User: The target is a DUF2203 family protein from Acidimicrobiales.

Target sequence: MDSIGDIENVGMIEARHAKVTSTDKTTNLDVPVTGDLTLDEMEAVLLDSAIELGLYFSRITVLGTKQYPGNRHWHLKQGPGQRGCLDVTYWPAGPLMWISMRNYEPAWVHAYGSRLGSELKRRFA

Starting antibody Fv, numbered sequentially along each chain: VH: QVQLVQSGAEVKKPGASVKVSCKASGYTSTFYDINWVRQAPGQGLEWIGVIRFVQGIVWLDQKFKDRVTITVDKSTSTAYMELSSLRSEDTAVYYCARRDQIMGALKYWGQGTLVTVSS VL: EIVLTQSPATLSLSPGERATLSCRASESVDDRDERLLNWFQQKPGQPPKLLIHAADNLESGVPSRFSGSGSGTDFTLTISSLEPEDFAVYFCQQWDDFTTTFGGGTKVEIK

This is the structural model for those sequences.
Amino acid sequence: MDSIGDIENVGMIEARHAKVTSTDKTTNLDVPVTGDLTLDEMEAVLLDSAIELGLYFSRITVLGTKQYPGNRHWHLKQGPGQRGCLDVTYWPAGPLMWISMRNYEPAWVHAYGSRLGSELKRRFA
Amino acid sequence: QVQLVQSGAEVKKPGASVKVSCKASGYTSTFYDINWVRQAPGQGLEWIGVIRFVQGIVWLDQKFKDRVTITVDKSTSTAYMELSSLRSEDTAVYYCARRDQIMGALKYWGQGTLVTVSS
Amino acid sequence: EIVLTQSPATLSLSPGERATLSCRASESVDDRDERLLNWFQQKPGQPPKLLIHAADNLESGVPSRFSGSGSGTDFTLTISSLEPEDFAVYFCQQWDDFTTTFGGGTKVEIK
């Protein structure tokens, strides 16, 4: 597949499952999950966490990679006129959940990514 | 195939209200929003607002904040835009439009609803 | 709020000529690796039709004589050789995933 540019133009964010690894473009933060939540159940949990932080879903979609079939992928933003985006992915078959933050995003993205990770960990503890 | 079908043309007097409907058909992803845009005769496009279902949120252009109400009836897949306290300058074609979820652009447009405000 | 200014307001040309339409944003419309700027064509009595998304990506079915370019605040729509069906009004549009604005439009008319 030679269409990396095509993938980026459709708004999909490739995610890597890694503990604390900064690639040349993306930092991933793992969220330990222990339950059998469906996509809709996890979305409800994520919505509650987003509301606590003042974040809004901007897009709800699917990662384009074949590595995580059945995943759901959320874009979270601060609202109209605010730049930057947090990416969250849940793959129930793992289960795996992670937060992706592009390295060149505004500082709020990295700060809120850590806060969201902490909030989600508290909910699954 | 996504289709947006709007209600018919309306003629109103100043001070009245108008409610335009937009029925969506054709299935896409789980994400769903409806934008409203108007165009006065011979003029450009003016964004009015959007309703986003997953969080139950409506955002309006500041110009319309006190006069526009946007709602949806999920059981009929129909969005509504109501504009109150009509003035002659509200005469326009009112469009509903929906983003393509992946591209984010307003790809799907209704046929337009002409609202004429005259004495 | 981002203001989009299109120029010229009217472009009078003959079939076969090259059309160059400008859209300037009051502040950058770039977000993450995306240029959040789209182009639409509108003919009388019809809703707008999406031509180009993300500055330079042609929609399916749009002829290759249409192209887009630019980044940040300055964007251009080019029609390399005008066909009779290309005489229409063209709008640029920006968005931030929640809200959107449109430019004032450029009318491309027969000289």

Advisor: All structures and binding effects here come from computed predictions, not measurements.

User: What happens with leucine in place of heavy-chain Gln101?

Advisor: The glutamine only grazes target Ile60. Predicted affinity rises, and this becomes the working design. The antibody shifts, with the leucine brushing target Ser58, Arg59 and Ile60 and heavy-chain Phe31 settling against target Glu43. The leucine's contacts are light, so the gain may come from the repositioning.

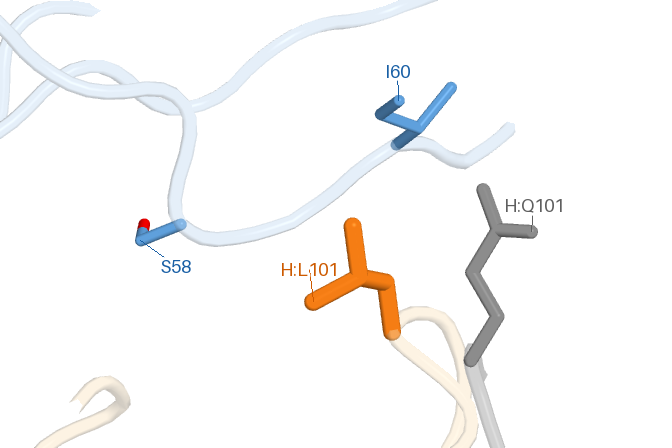
Leucine (orange) in place of heavy-chain Gln101 (gray), with target Ser58 and Ile60 (blue) and the old binder overlaid on the new pose. Each close-up shows one of several predicted models, with close polar atoms joined by dashes; the discussion ignores those that don't recur across predictions.

User: What about threonine in place of heavy-chain Met103, with proline and leucine in place of light-chain Phe98 and Thr99?

Advisor: Met103 has no stable contact, Phe98 lies against target Tyr56, Lys77, Gly79 and Pro80, and Thr99 also meets Pro80. Predicted affinity falls sharply. In a shifted pose, the threonine grazes target Arg59, the proline keeps only Pro80, and the leucine has no lasting partner. Light-chain Asp97 loses its salt bridges to target Arg59 and Lys77. These losses probably matter, but this design cannot single out a mutation.

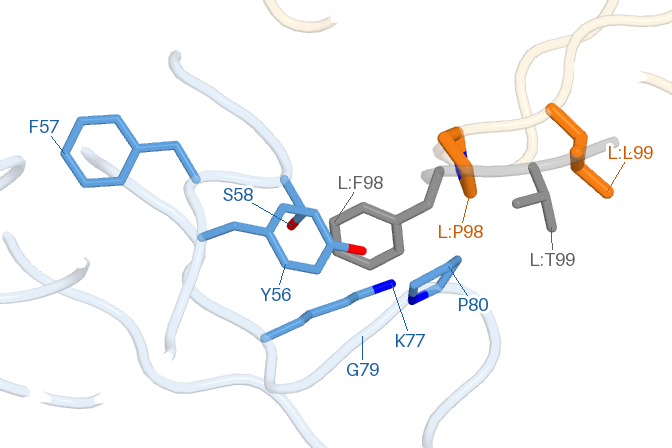
Proline and leucine in place of light-chain Phe98 and Thr99, with target Tyr56, Lys77 and Pro80.

User: And proline in place of light-chain Phe98 alone?

Advisor: This removes the same ring from target Tyr56, Lys77, Gly79 and Pro80. Again predicted affinity falls steeply, so Phe98 stays. No reliable pose emerges from which to read new contacts. In these surroundings, the loop may depend on the ring's packing or cope poorly with proline's rigidity.

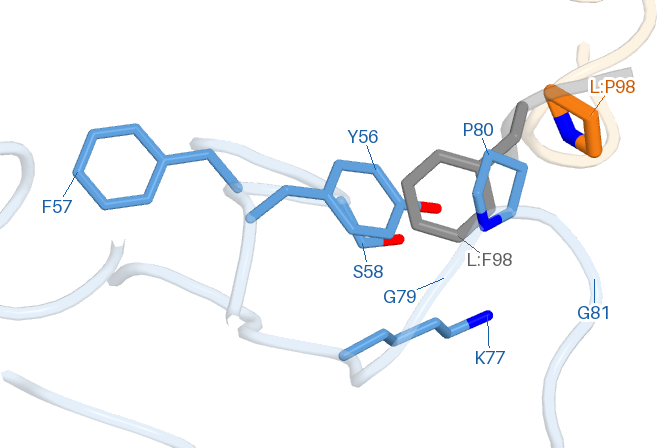
Proline in place of light-chain Phe98, with target Tyr56, Lys77, Gly79 and Pro80.

User: How about leucine and serine in place of heavy-chain Val54 and Ile102, plus tyrosine in place of light-chain Asp96?

Advisor: Val54 rests on target Leu47, Ile102 skims target Arg59 and Ile60, and Asp96 hydrogen-bonds to the backbone of target Gly81. Predicted affinity rises, and all three mutations are kept.

The pose moves, and heavy-chain Ser102 and Leu101 form backbone-to-backbone hydrogen bonds with target Ile60. The tyrosine lies against target Arg83 and bonds through its backbone to target Lys77, while light-chain Glu27 gains a salt bridge to Arg83. Leu54 has no stable contact. The backbone pairing and the hold on Arg83 plausibly share the credit.

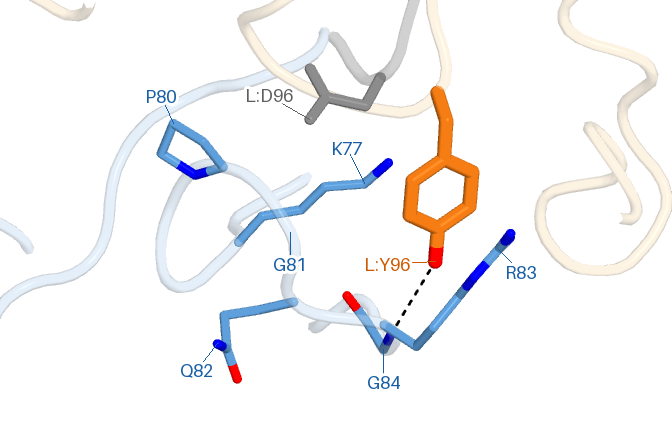
Tyrosine in place of light-chain Asp96, with target Lys77, Gly81 and Arg83.

User: What about serine and methionine in place of heavy-chain Arg52 and Gly104, and asparagine in place of light-chain Asp31?

Advisor: Arg52 hydrogen-bonds to the backbone of target Phe57, and Gly104 grazes target Arg59. Asp31 forms a salt bridge with target Lys77 but sits near the like-charged target Glu105. Predicted affinity is essentially unchanged, and the working design stands. The serine loses contact, the methionine rests on Arg59, and the asparagine brushes target His75, Lys77 and Cys85. Added packing may offset the lost polar bonds.

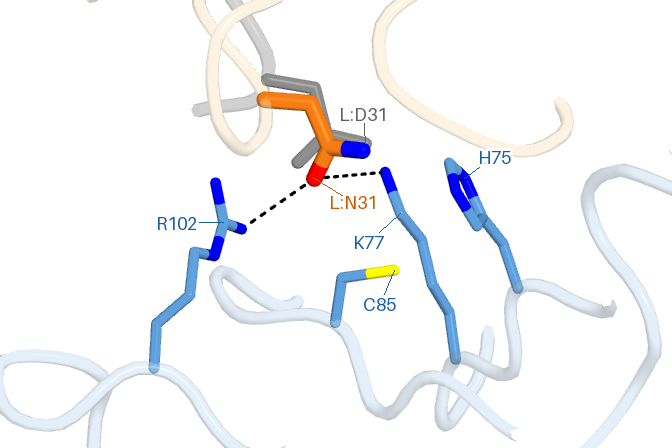
Asparagine in place of light-chain Asp31, with target His75, Lys77 and Cys85.

User: Suppose arginine and leucine go in place of heavy-chain Phe31 and Arg52, with proline in place of light-chain Phe98?

Advisor: Phe31 touches target Glu43, Leu47, Phe57 and Ile60, and Arg52 bonds to the Phe57 backbone. Phe98 covers target Tyr56 through Ser58, Lys77 and Gly79. Predicted affinity rises, making this the working design.

Arg31 forms salt bridges with target Asp40 and Glu43 while still touching Ile60. Leu52 meets target Tyr56, as does Pro98, which also lies against target Gly79 and Pro80. Proline alone is costly in the earlier setting, so the accompanying or intervening mutations probably accommodate it or compensate. Matching the acidic helix with a positive charge is one likely contribution.

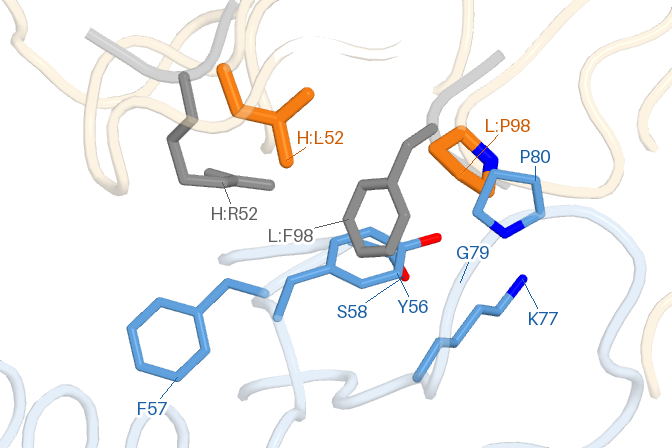
Proline in place of light-chain Phe98 and leucine in place of heavy-chain Arg52, with target Tyr56, Phe57 and Pro80.

User: What does phenylalanine do in place of each of heavy-chain Leu52, light-chain Leu36 and light-chain Trp95?

Advisor: Leu52 sits against target Tyr56, while Leu36 grazes target Arg59 and Trp95 leans on it. There is a large fall in predicted affinity. With no dependable pose, contacts cannot explain it, though rings replacing the leucines might crowd the interface.

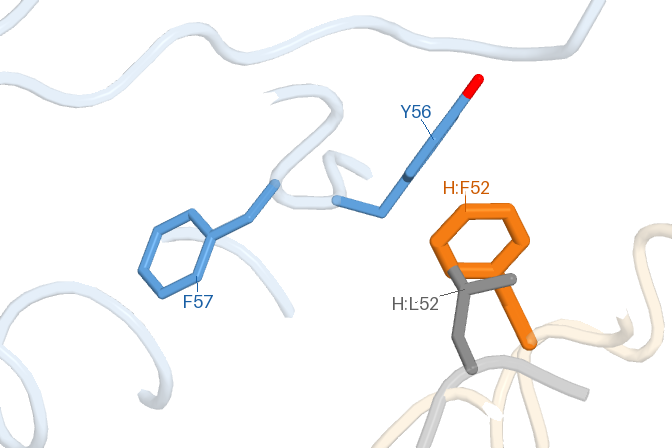
Phenylalanine in place of heavy-chain Leu52, with target Tyr56 and Phe57.

User: And phenylalanine, aspartate and glutamate in place of light-chain Arg32, Trp95 and Asp97?

Advisor: Arg32 forms salt bridges with target Asp87 and Glu105, hydrogen-bonds to target His75, and touches target Cys85 and Arg102. Trp95 leans on target Arg59, and Asp97 skims target Tyr56 and Lys77. Predicted affinity falls a long way. The pose shifts, leaving the phenylalanine against target Asp87 and Ser100 through Arg102, and the glutamate without a stable partner. Asp95 gains a salt bridge to Arg59, which may be too little to repay the loss of Arg32's charge pairing.

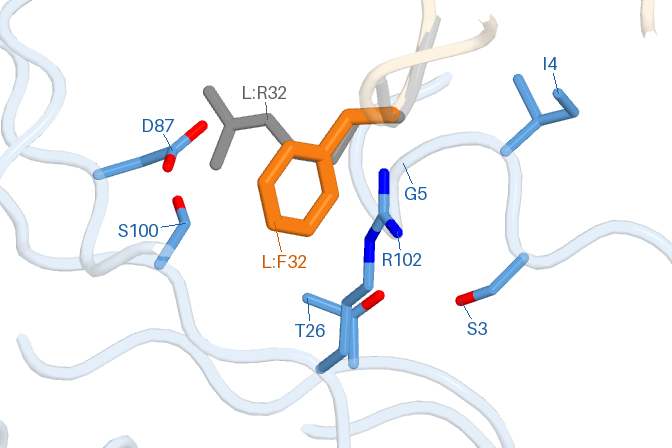
Phenylalanine in place of light-chain Arg32, with target Asp87, Ser100 and Arg102 and the old binder overlaid on the new pose.

User: What about just threonine in place of heavy-chain Met103?

Advisor: The methionine now lightly touches target Arg59. Predicted affinity holds about level, so Met103 stays. Threonine makes the same glancing contact, and although heavy-chain Leu101 and Ser102 gain backbone hydrogen bonds to Arg59, this side chain seems to matter little.

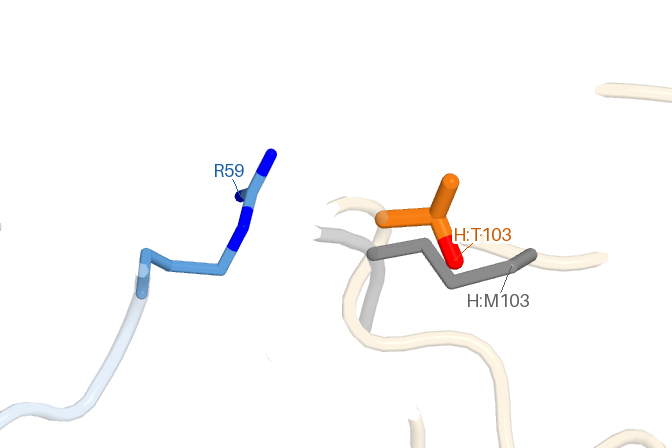
Threonine in place of heavy-chain Met103, with target Arg59.

User: How does arginine in place of light-chain Pro98 fare?

Advisor: The proline nestles against target Tyr56, Gly79 and Pro80. Predicted affinity falls heavily. Arginine only brushes target Pro80 and Gly81, and light-chain Thr99 loses its packing on Pro80. A long, charged side chain probably suits this surface less well than a nonpolar one.

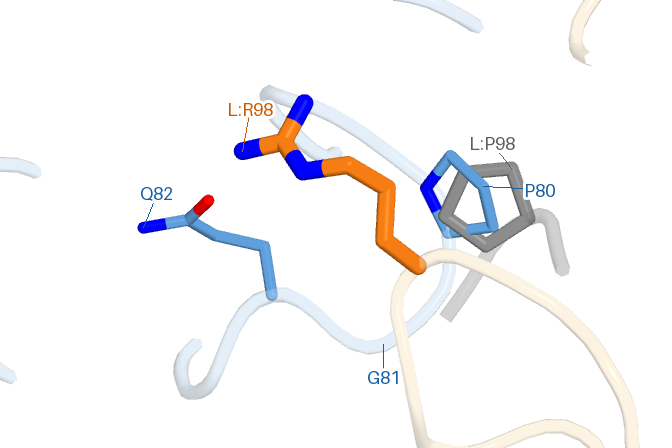
Arginine in place of light-chain Pro98, with target Pro80, Gly81 and Gln82 and the old binder overlaid on the new pose.

User: What of valine, leucine and methionine in place of light-chain Glu27, Tyr96 and Pro98?

Advisor: Glu27 pairs with target Arg83, Tyr96 lies against that arginine, and Pro98 meets target Tyr56, Gly79 and Pro80. Predicted affinity hardly moves, and the mutations are not kept. Valine only grazes Arg83, but leucine preserves the packing there, and methionine reaches target Tyr56, Ser58 and Lys77. Nonpolar contact may make up for the missing salt bridge.

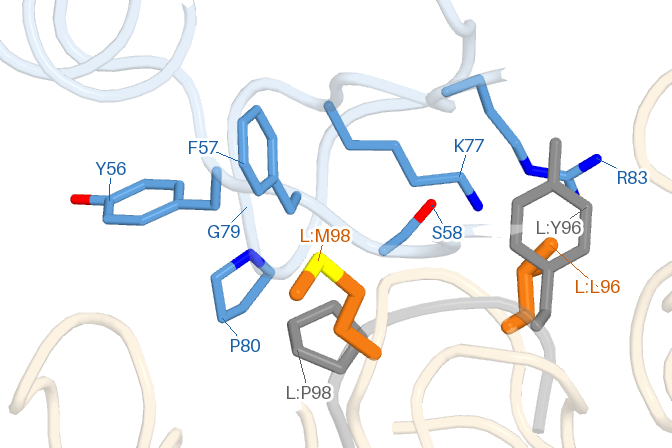
Methionine and leucine in place of light-chain Pro98 and Tyr96, with target Tyr56, Lys77 and Arg83.

User: What about phenylalanine and arginine in place of heavy-chain Leu101 and Gly104, with tyrosine in place of light-chain Ser28?

Advisor: Leu101 contacts target Phe57, Arg59 and Ile60 and pairs with the Ile60 backbone. Gly104 skims Arg59, and the Ser28 backbone bonds to target Arg83. The result is a steep fall in predicted affinity. Phenylalanine keeps the backbone pairing, but Arg104 lands near target Arg59 and Lys77. The tyrosine has no stable contact, and light-chain Glu27 loses its salt bridge. Since uncharged methionine appears tolerated at heavy-chain position 104, charge repulsion is a plausible contributor.

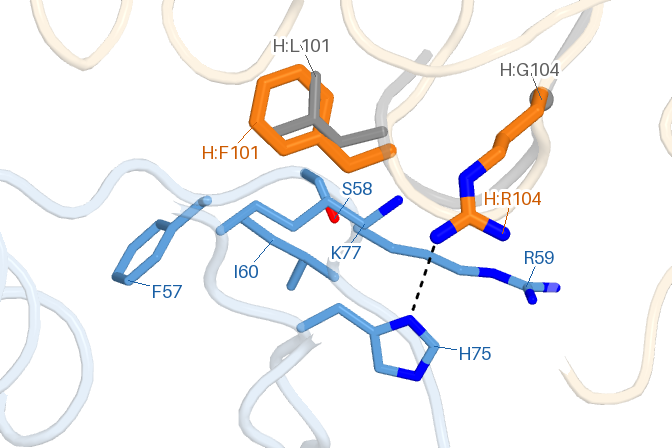
Phenylalanine and arginine in place of heavy-chain Leu101 and Gly104, with target Arg59, Ile60 and Lys77.

User: And methionine and glutamine in place of heavy-chain Leu52 and Met103, with valine in place of light-chain Asp97?

Advisor: Leu52 rests on target Tyr56, Met103 grazes target Arg59, and Asp97 brushes target Tyr56 and Lys77. Predicted affinity falls. Both heavy-chain replacements keep those contacts, but the valine holds none. Light-chain Asp33 loses a salt bridge to target Arg102 and light-chain Pro98 slips off target Gly79, suggesting that the cost lies on the light-chain side.

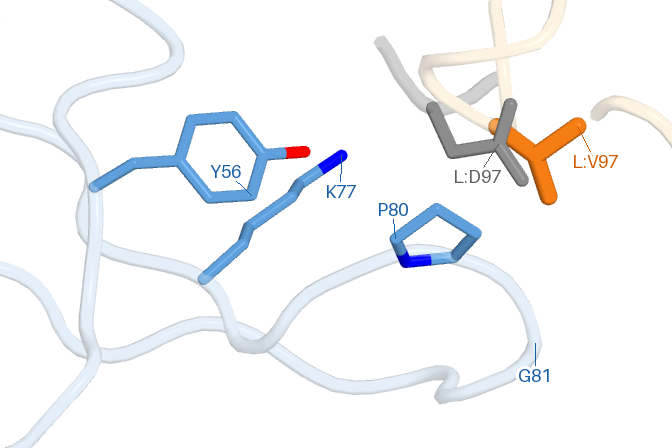
Valine in place of light-chain Asp97, with target Tyr56 and Lys77.

User: What happens with aspartate, isoleucine and asparagine in place of heavy-chain Trp59, Arg99 and Ser102?

Advisor: Trp59 spans target Tyr56 and Pro80. Arg99 bonds to the backbone of target Ser58, though close to the like-charged target Arg59, and Ser102 pairs with the backbone of target Ile60. Predicted affinity falls sharply. In a shifted pose, the aspartate merely skims target Pro80 and Gly81, the isoleucine target Ile60 and Thr61, and the asparagine target Val62. Losing aromatic packing and hydrogen bonds to the strand together is the likely cause.

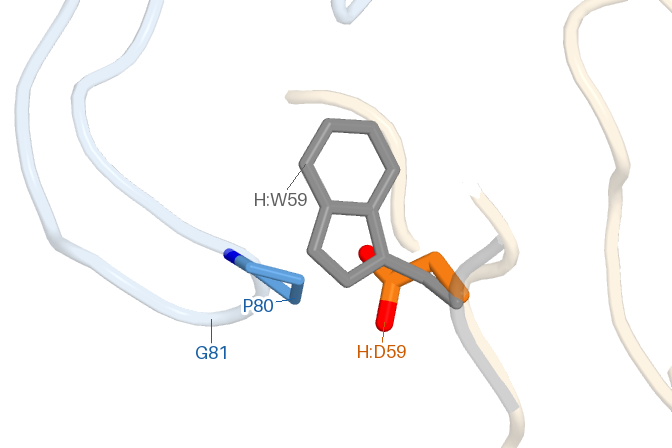
Aspartate in place of heavy-chain Trp59, with target Pro80 and Gly81 and the old binder overlaid on the new pose.

User: How about aspartate in place of heavy-chain Gly56, with serine and leucine in place of light-chain Trp95 and Thr99?

Advisor: Gly56 has no stable contact, Trp95 leans on target Arg59, and Thr99 touches target Pro80. Predicted affinity rises, and the mutations join the working design. Neither the aspartate nor the serine steadily engages the target, while the leucine sits on Pro80. Light-chain Asp97 now also meets Pro80 and heavy-chain Trp59 reaches target Gly79, though light-chain Pro98 leaves target Tyr56. A closer fit around the Pro80 loop may help, but the contacts do not show which mutation is responsible.

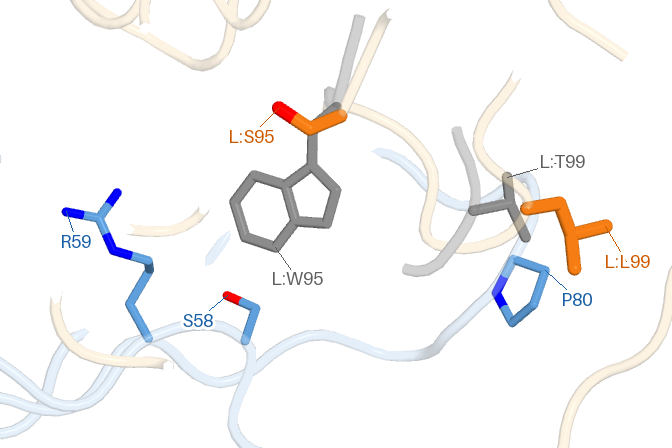
Leucine and serine in place of light-chain Thr99 and Trp95, with target Ser58, Arg59 and Pro80.

User: Which design is best overall?

Advisor: The current working design, whose predicted affinity is far above the start and whose interface is modelled with confidence. It carries heavy-chain Arg31, Leu52, Leu54, Asp56, Leu101 and Ser102, and light-chain Ser95, Tyr96, Pro98 and Leu99.

Its sequence: VH: QVQLVQSGAEVKKPGASVKVSCKASGYTSTRYDINWVRQAPGQGLEWIGVILFLQDIVWLDQKFKDRVTITVDKSTSTAYMELSSLRSEDTAVYYCARRDLSMGALKYWGQGTLVTVSS VL: EIVLTQSPATLSLSPGERATLSCRASESVDDRDERLLNWFQQKPGQPPKLLIHAADNLESGVPSRFSGSGSGTDFTLTISSLEPEDFAVYFCQQSYDPLTTFGGGTKVEIK

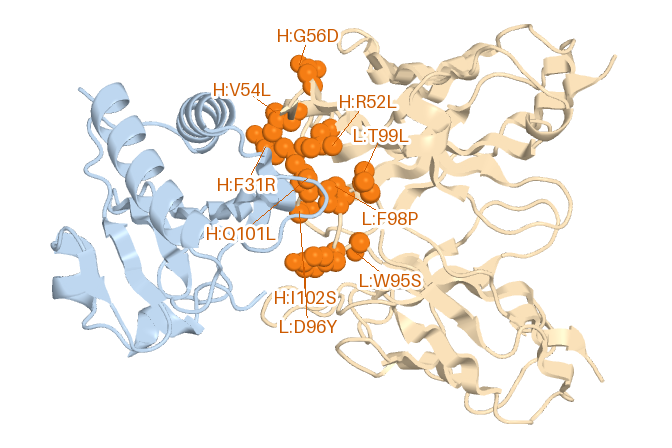
The whole final complex, with the target pale blue, the binder pale orange and side chains that differ from the start as orange spheres.

User: What does this target want from a binder?

Advisor: The predictions favor backbone pairing with the target strand at Ile60, supplied by heavy-chain Leu101 and Ser102, with heavy-chain Gln55 and Arg99 hydrogen-bonding to the same strand. Around target Tyr56 and Pro80 they favor nonpolar side chains: heavy-chain Leu52 and Trp59, and light-chain Leu99 and Pro98, although that proline depends on its setting.

They also favor matched charges. Heavy-chain Arg31 faces target Asp40 and Glu43, and light-chain Arg32 faces target Asp87 and Glu105. Light-chain Glu27, Asp31 and Glu34 pair with target Arg83, Lys77 and Arg59 respectively, and light-chain Tyr96 adds packing on Arg83.

The clearest thing to avoid is arginine at light-chain position 98. With less certainty, because the mutations come in groups, the predictions also disfavor adding positive charge beside target Arg59 and Lys77, putting aromatic rings in place of heavy-chain Leu52 and light-chain Leu36, and giving up light-chain Arg32, heavy-chain Trp59 or the hydrogen bonds along the strand.